Editing a minibinder against a putative pre-16S rRNA nuclease

The surface covered by the binder had two parts: a stretch of strands and loops near the target's N-terminus, and a helical face nearer its C-terminus. Both offered nonpolar side chains bordered by charged ones. The target was a putative pre-16S rRNA nuclease from unclassified Candidatus Peregrinibacteria, possibly just one domain of that protein.

Target sequence: MQKTRILGIDFGLKRVGVAISDSDCKIALPRDPIENNGYDGVLEKIASICDENSIKAIVLGYPVGFKGERTNIIEKVDDFCARLKDELNIAVILEDERYTTVQAHKYMNDAGIRKSRKQGLKDSISATIFLQVYLDKLNAELN

The starting minibinder, 63 residues long: QISSDELREIILSRIKLARRFLREIGDEDDDDADEIILLAFIVLAVRYNNDEFIKIFKAILNQ

Predicted starting complex, target first:
């Protein structure tokens, strides 16, 4: 099967946000997040998602511009990125995730969407945002 | 400046694309389908930083 879709990943210490593109790479949709019980389990689930959805590349959110907390999470994101590249043999693109979550919460509140009681698809909104940013760049490049 | 009719057409086109995507992956009738589409639209509003998208999208949903 030809690989056509792109996966968006927002690595978090408790949950990993997940988004996936359509087969034409025009629109990103949120998917259920992955519980983070360690790199091995997360990587195993991502590998399964990649196979099941014919994923050709991963867009990984990269935290920049925040004080101290940035340092801790960046080290873990760097480690995770290295594991993705080595173990899945897949292209990994880094996207800046600054400021998009604040605007998303504003618009969710304006629309009457509260933070989910079950923390389902809303935990993947950041992954969806920066995947959409990448898809828009890709489509501008291709015409 | 982009007209209200042009914004409506963009939004309707994106809703159709999102529903087609949900059909591709077998989730069109999922209980979460409307929430997925709404969240995907919030992404567009954030991406383009446009409060008017939210207003038009909500009007379309109430049809």
């Amino acid at each position: 099967m030809q690989k056509t879709r792109i996966l968006g990943i927002d690595f978090g210490l408790k949950r990993v946000g997940v988004a996936i593109s359509d087969s034409d790479c025009k629109i990103a949709l949120p998917r259920d997040p992955i519980e983070n019980n360690g790199y091995d389990g997360v990587l195993e689930k991502i590998a399964s998602i990649c196979d099941e959805n014919s994923i050709k590349a991963i867009v990984l959110g990269y935290p920049v511009g925040f004080k101290g907390e940035r340092t801790n999470i960046i080290e873990k994101v760097d480690d995770f990125c290295a594991r993705l590249k080595d173990e899945l043999n897949i292209a990994v693109i880094l996207e800046d995730e600054r400021y998009t979550t604040v605007q998303a919460h504003k618009y969710m509140n304006d629309a009457g969407i509260r933070k989910s009681r079950k923390q389902g698809l809303k935990d993947s909104i950041s992954a969806t945002i920066f995947l959409q940013v990448y898809l828009d760049k890709l489509n501008a490049e291709l015409n | 400046q982009i007209s209200s009719d042009e914004l409506r057409e963009i939004i309707l086109s994106r809703i159709k694309l999102a529903r087609r995507f949900l059909r591709e992956i077998g989730d069109e009738d999922d209980d979460d389908a409307d929430e997925i589409i709404l969240l995907a639209f919030i992404v567009l509003a954030v991406r383009y930083n446009n409060d008017e998208f939210i207003k038009i999208f909500k009007a379309i949903l109430n049809q």

All structures and outcomes described here were computed predictions, and none was tested by experiment.

The binder's helix 1 lay against the strands and loops, helix 2 ran along the helical face, and helix 3 reached target Y107 and A111. Each mutant was made from the best design so far, called the parent, and replaced it only if predicted to bind better.

After E35P, in helix 2, the binder showed a loss in predicted affinity relative to the parent. The glutamate had rested against target L121 and formed a salt bridge with target K122, whereas proline made no lasting contact. Proline also lacks the backbone NH used in helical hydrogen bonds, so it may have disturbed the helix as well.

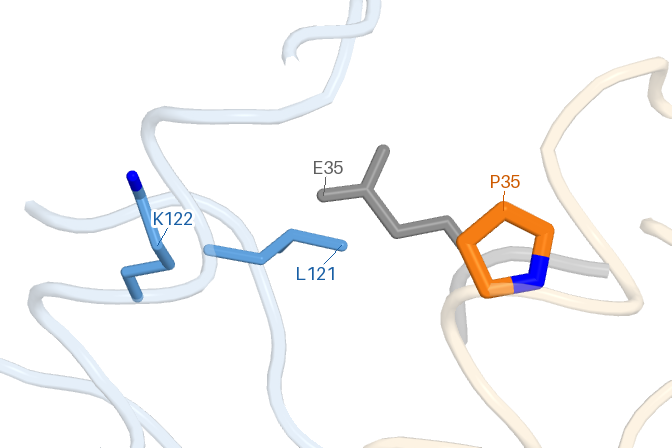
E35P beside target L121 and K122, with the old side chain gray, the new one orange and target residues blue. Here and below, any dashes link polar atoms that lie close in one sampled model; the text follows the consensus of the predictions, so the two can differ.

For Y48R, further along helix 2, modelled binding was steady, and the parent was kept. Neither tyrosine nor arginine touched the target consistently, which probably explained why exchanging an aromatic ring for a positive charge mattered so little.

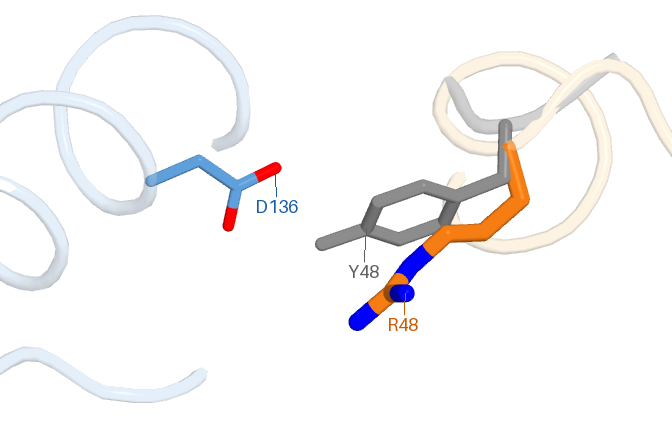
Y48R, shown with target D136.

The prediction for R47L, also in helix 2, was that binding stayed flat. Arginine had touched target V133 and paired with target D136. Leucine gave up the salt bridge but lay against target Y99, Q132 and V133. New packing may have offset the lost charge pair, and the edit was not kept.

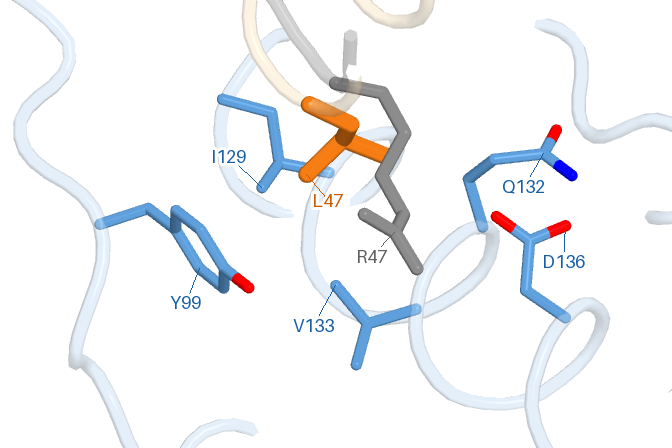
R47L among target Y99, Q132, V133 and D136.

With I36M in helix 2, the mutant was predicted to match the parent, which stayed in place. Isoleucine had reached target L29, P30 and L121, while methionine retained only L121. The position apparently tolerated a different nonpolar shape, even with less contact.

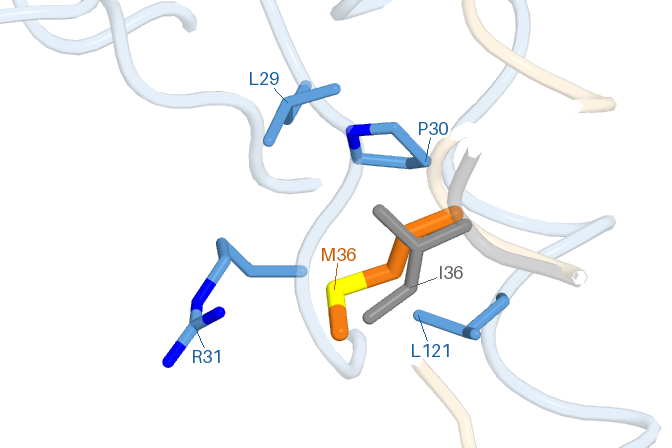
I36M near target L29, P30 and L121.

L39E, in the middle of helix 2, came out as a loss for predicted binding. Leucine had nestled among target P30, M108, L121, K122 and I125, and glutamate held on only to L121. A carboxylate is costly to strip of water, so it was probably a poor fit for this largely hydrophobic pocket.

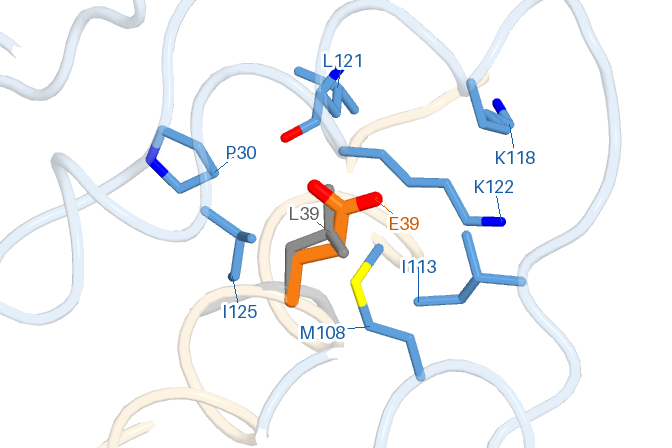
L39E with target P30, M108, L121, K122 and I125.

Once I25K was in helix 1, computed affinity was essentially unchanged. Isoleucine had only grazed target R5 and R31, and lysine donated a hydrogen bond to the backbone of target E52. Other helix 1 contacts came and went with no clear net benefit, so the parent remained.

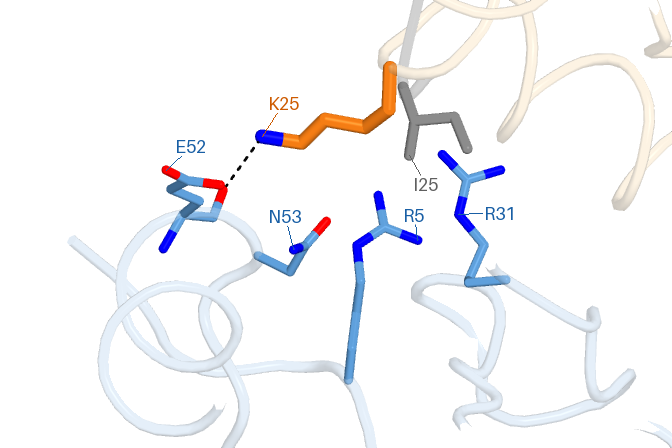
I25K near target R5, R31 and E52.

After F21S, in helix 1, the binder gained predicted affinity and became the new parent. Phenylalanine had covered target I20, S21, D22 and L29. Serine stayed against target D22 and formed a hydrogen bond with target R5, while binder L17 and I25 picked up target K26 and I20, respectively. A small polar group may have suited this partly charged spot better than a bulky ring, and allowed its neighbours to settle closer.

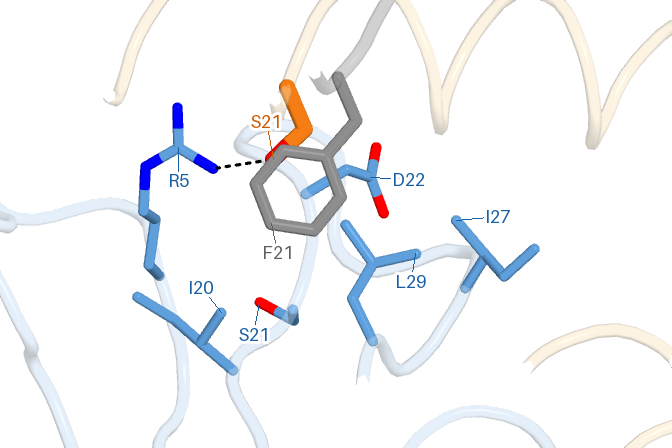
F21S with target R5, I20, S21, D22 and L29.

For D27E, in the loop between helices 1 and 2, predicted binding was higher, and the edit joined F21S in the parent. Both acids formed a salt bridge with target R31. Elsewhere, binder A40 gained contact with target L29 and binder L44 with target I27, although some other contacts lapsed. The extra methylene may have preserved the charge pair while giving helix 2 more freedom to seat itself.

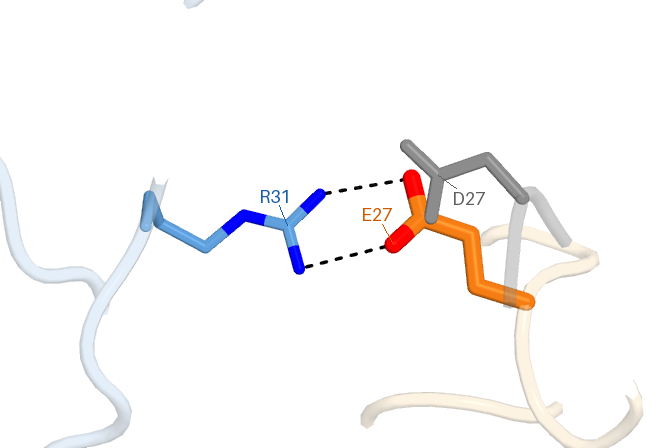
D27E beside target R31.

The prediction for L39M was that binding went down. Leucine had touched target P30, M108, L121 and I125, whereas methionine met only target L121 and K122. Taken with L39E, this suggested that being nonpolar was not enough, and that the pocket favored leucine's branched shape.

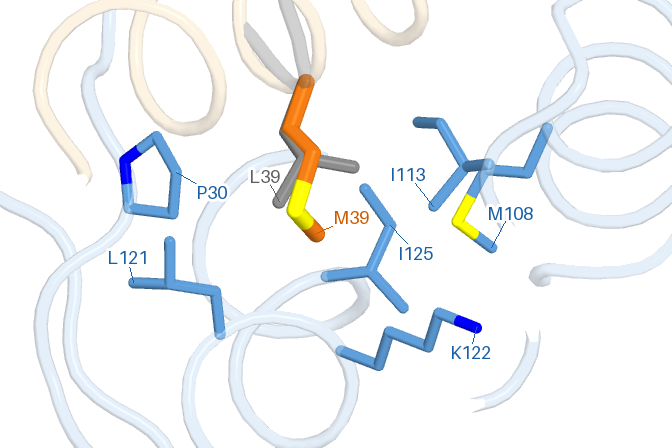
L39M among target P30, M108, L121, K122 and I125.

With V43A in helix 2, the parent was expected to remain the better binder. Valine had fitted against target I125, T128, I129 and Q132, but alanine no longer reached I125 or Q132. Removing two methyl groups probably left this part of the helical face underfilled.

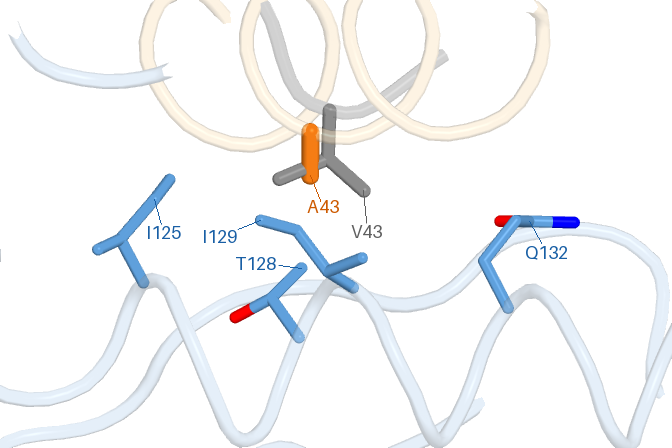
V43A facing target I125, T128, I129 and Q132.

L22T, in helix 1, amounted to a large loss for predicted binding. Leucine had merely brushed target L29 and R31, and threonine still brushed L29, so the contacts did not explain the size of the effect. Threonine is more polar and less at home in helices, and may have weakened the binder's own fold.

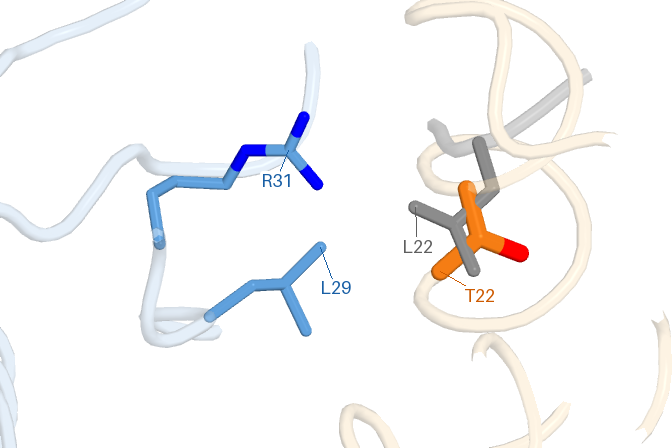
L22T near target L29 and R31.

Once R47M was in the sequence, computed affinity was lower. Methionine kept contact with target Q132 and V133 and added target Y99, but lost the salt bridge to target D136. Leucine had made a similar trade without penalty in an earlier parent. Whether packing could replace the charge pair thus seemed to depend on side-chain shape or on the surrounding design.

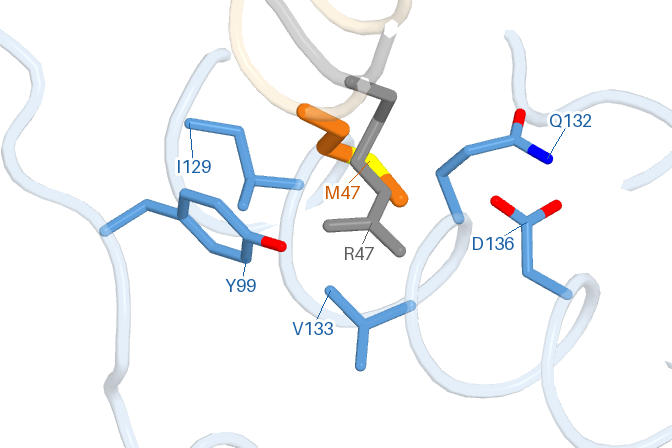
R47M with target Y99, Q132, V133 and D136.

After A40I, in helix 2, predicted affinity fell far below the parent's. Alanine had sat against target I27 and L29, and isoleucine added target P30. However, the hydrogen bonds from binder R14 to the backbone of target K26 and from binder S21 to target R5 disappeared. The added bulk probably acted as a wedge, buying local contact at the expense of helix 1.

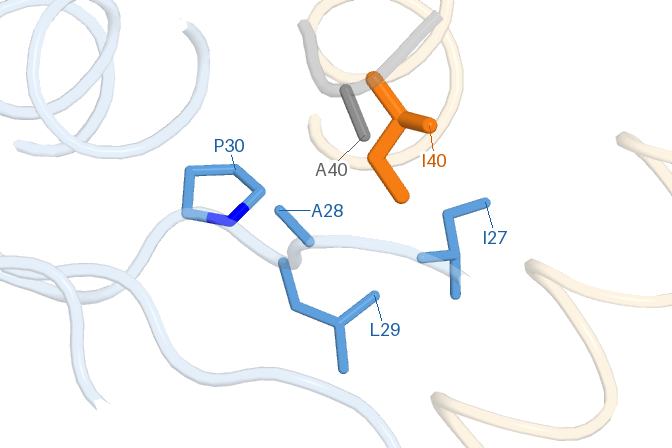
A40I beside target I27, L29 and P30.

For L38K, in helix 2, modelled binding was lower. Both side chains leaned on target I113, so the contacts offered little explanation. A nonpolar isoleucine may simply have been a better partner for leucine than for a flexible, charged lysine.

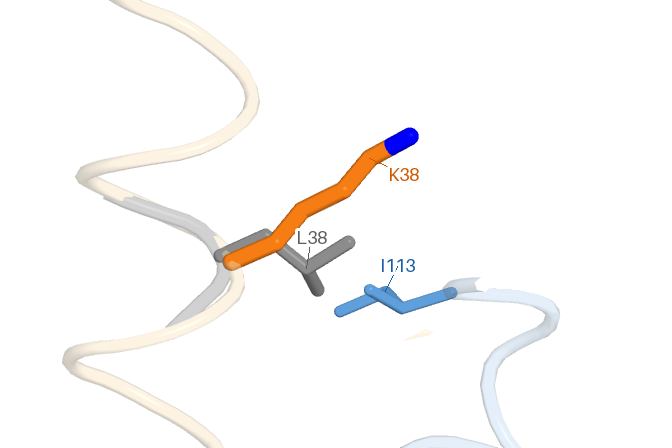
L38K next to target I113.

The prediction for A45K, in helix 2, was that binding went sharply down. Lysine touched target Y107 just as alanine had, but binder A40 and L44 both came away from target I27. Accommodating a long, charged side chain may have shifted the helix, and a new salt bridge between binder R14 and target D136 did not compensate.

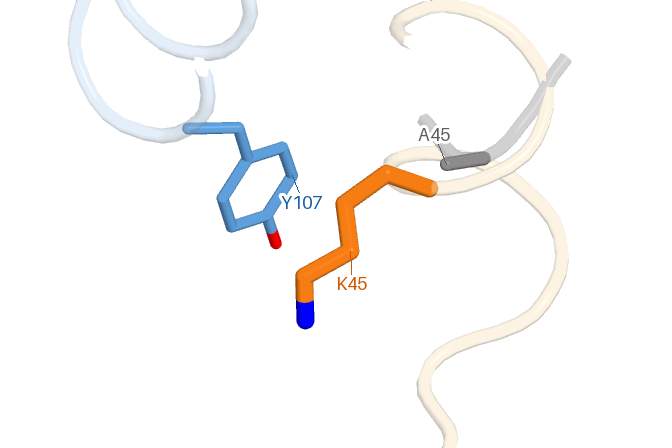
A45K against target Y107.

With R14E in helix 1, the parent was predicted to be by far the better binder. Arginine had lain along target K26 and I27 and donated a hydrogen bond to the K26 backbone. Glutamate kept only the I27 contact. Its carboxylate cannot donate to a backbone carbonyl, and the nearby acidic target residues D22 and D24 may also have disfavored it.

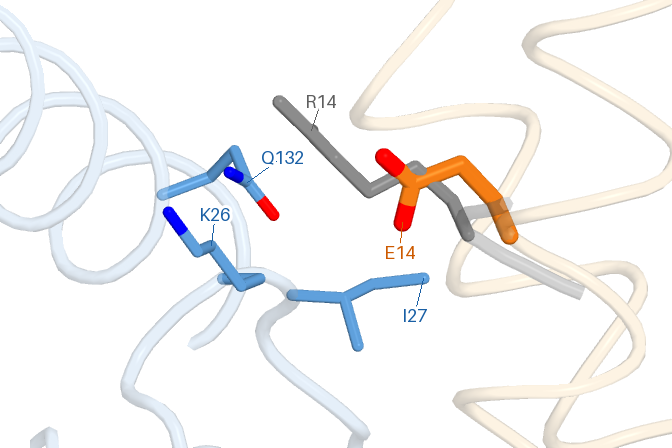
R14E with target K26, I27 and Q132.

L44P, in helix 2, was a heavy loss for modelled binding. Leucine had spanned target I27 and Q132, linking the two parts of the surface, while proline had no stable partner. Binder R14 and S21 also lost their hydrogen bonds to the target, which suggested that a distorted helix had unsettled the wider interface.

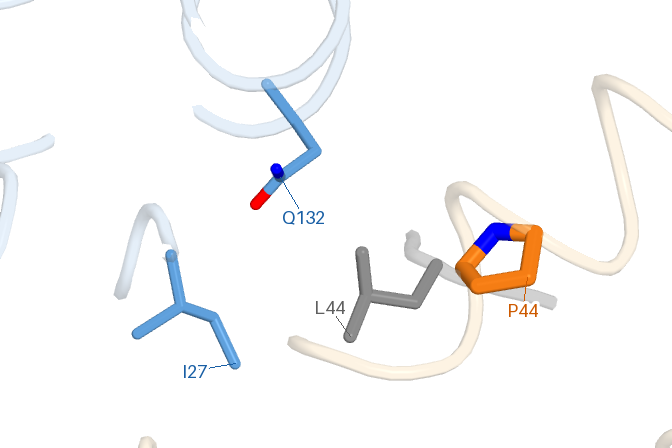
L44P near target I27 and Q132.

Once R14K+I25M was in helix 1, predicted affinity was higher, and both edits were kept. Like arginine, lysine formed a hydrogen bond with the backbone of target K26 and touched target I27. Methionine settled against target R5, I20 and R31, which isoleucine had only skimmed. Fuller packing with the hydrogen bond preserved was a plausible reason, but neither edit was tried alone, so the credit belonged to the pair.

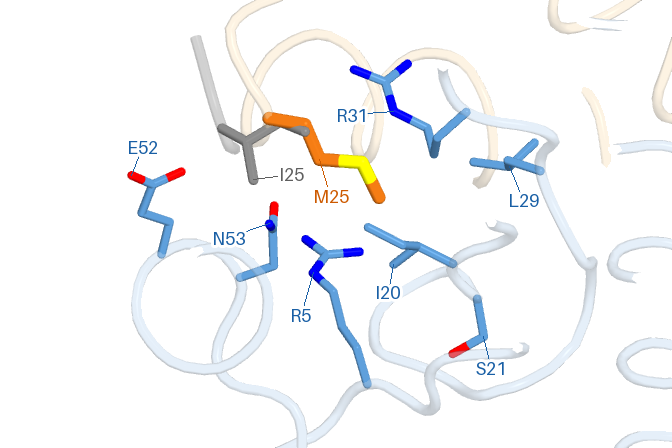
I25M among target R5, I20, L29 and R31.

The best design overall carried R14K+F21S+I25M+D27E. It was predicted to bind far better than the starting design, and its interface was modelled with confidence.

Final sequence: QISSDELREIILSKIKLARRSLREMGEEDDDDADEIILLAFIVLAVRYNNDEFIKIFKAILNQ

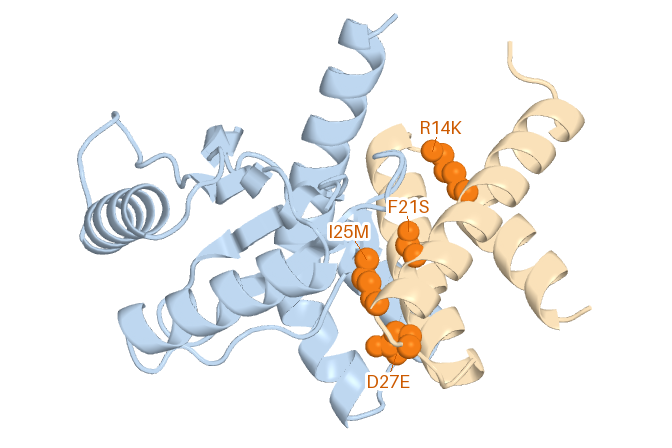
The whole final complex, with the target pale blue, the binder pale orange and side chains that differ from the start as orange spheres.

Against this target, the predictions favored an unbroken helix 2 with closely fitted nonpolar side chains. Binder L39 suited the pocket around target P30, M108, L121 and I125, binder V43 filled the space by target I125, T128 and I129, and binder L44 joined target I27 to Q132. Leucine was preferred to lysine at binder position 38, and alanine to the larger residues tried at 40 and 45. Binder I42, V46 and I54 lay around target Y107 but were never varied, while positions 36 and 48 tolerated the replacements tried.

Around that core, the predictions favored a positively charged hydrogen-bond donor at binder position 14 for the backbone of target K26, a small polar serine at 21 facing target R5, and glutamate at 27 paired with target R31. Methionine at binder position 25 was favored together with K14, and nothing tried at 47 improved on arginine opposite target D136. The changes they disfavored in the binder were proline within helix 2, charge at 38, 39 or 45, methionine at 39 or 47, an acid at 14, added bulk at 40, a smaller side chain at 43, and threonine at 22, where leucine mattered despite its light contact with the target.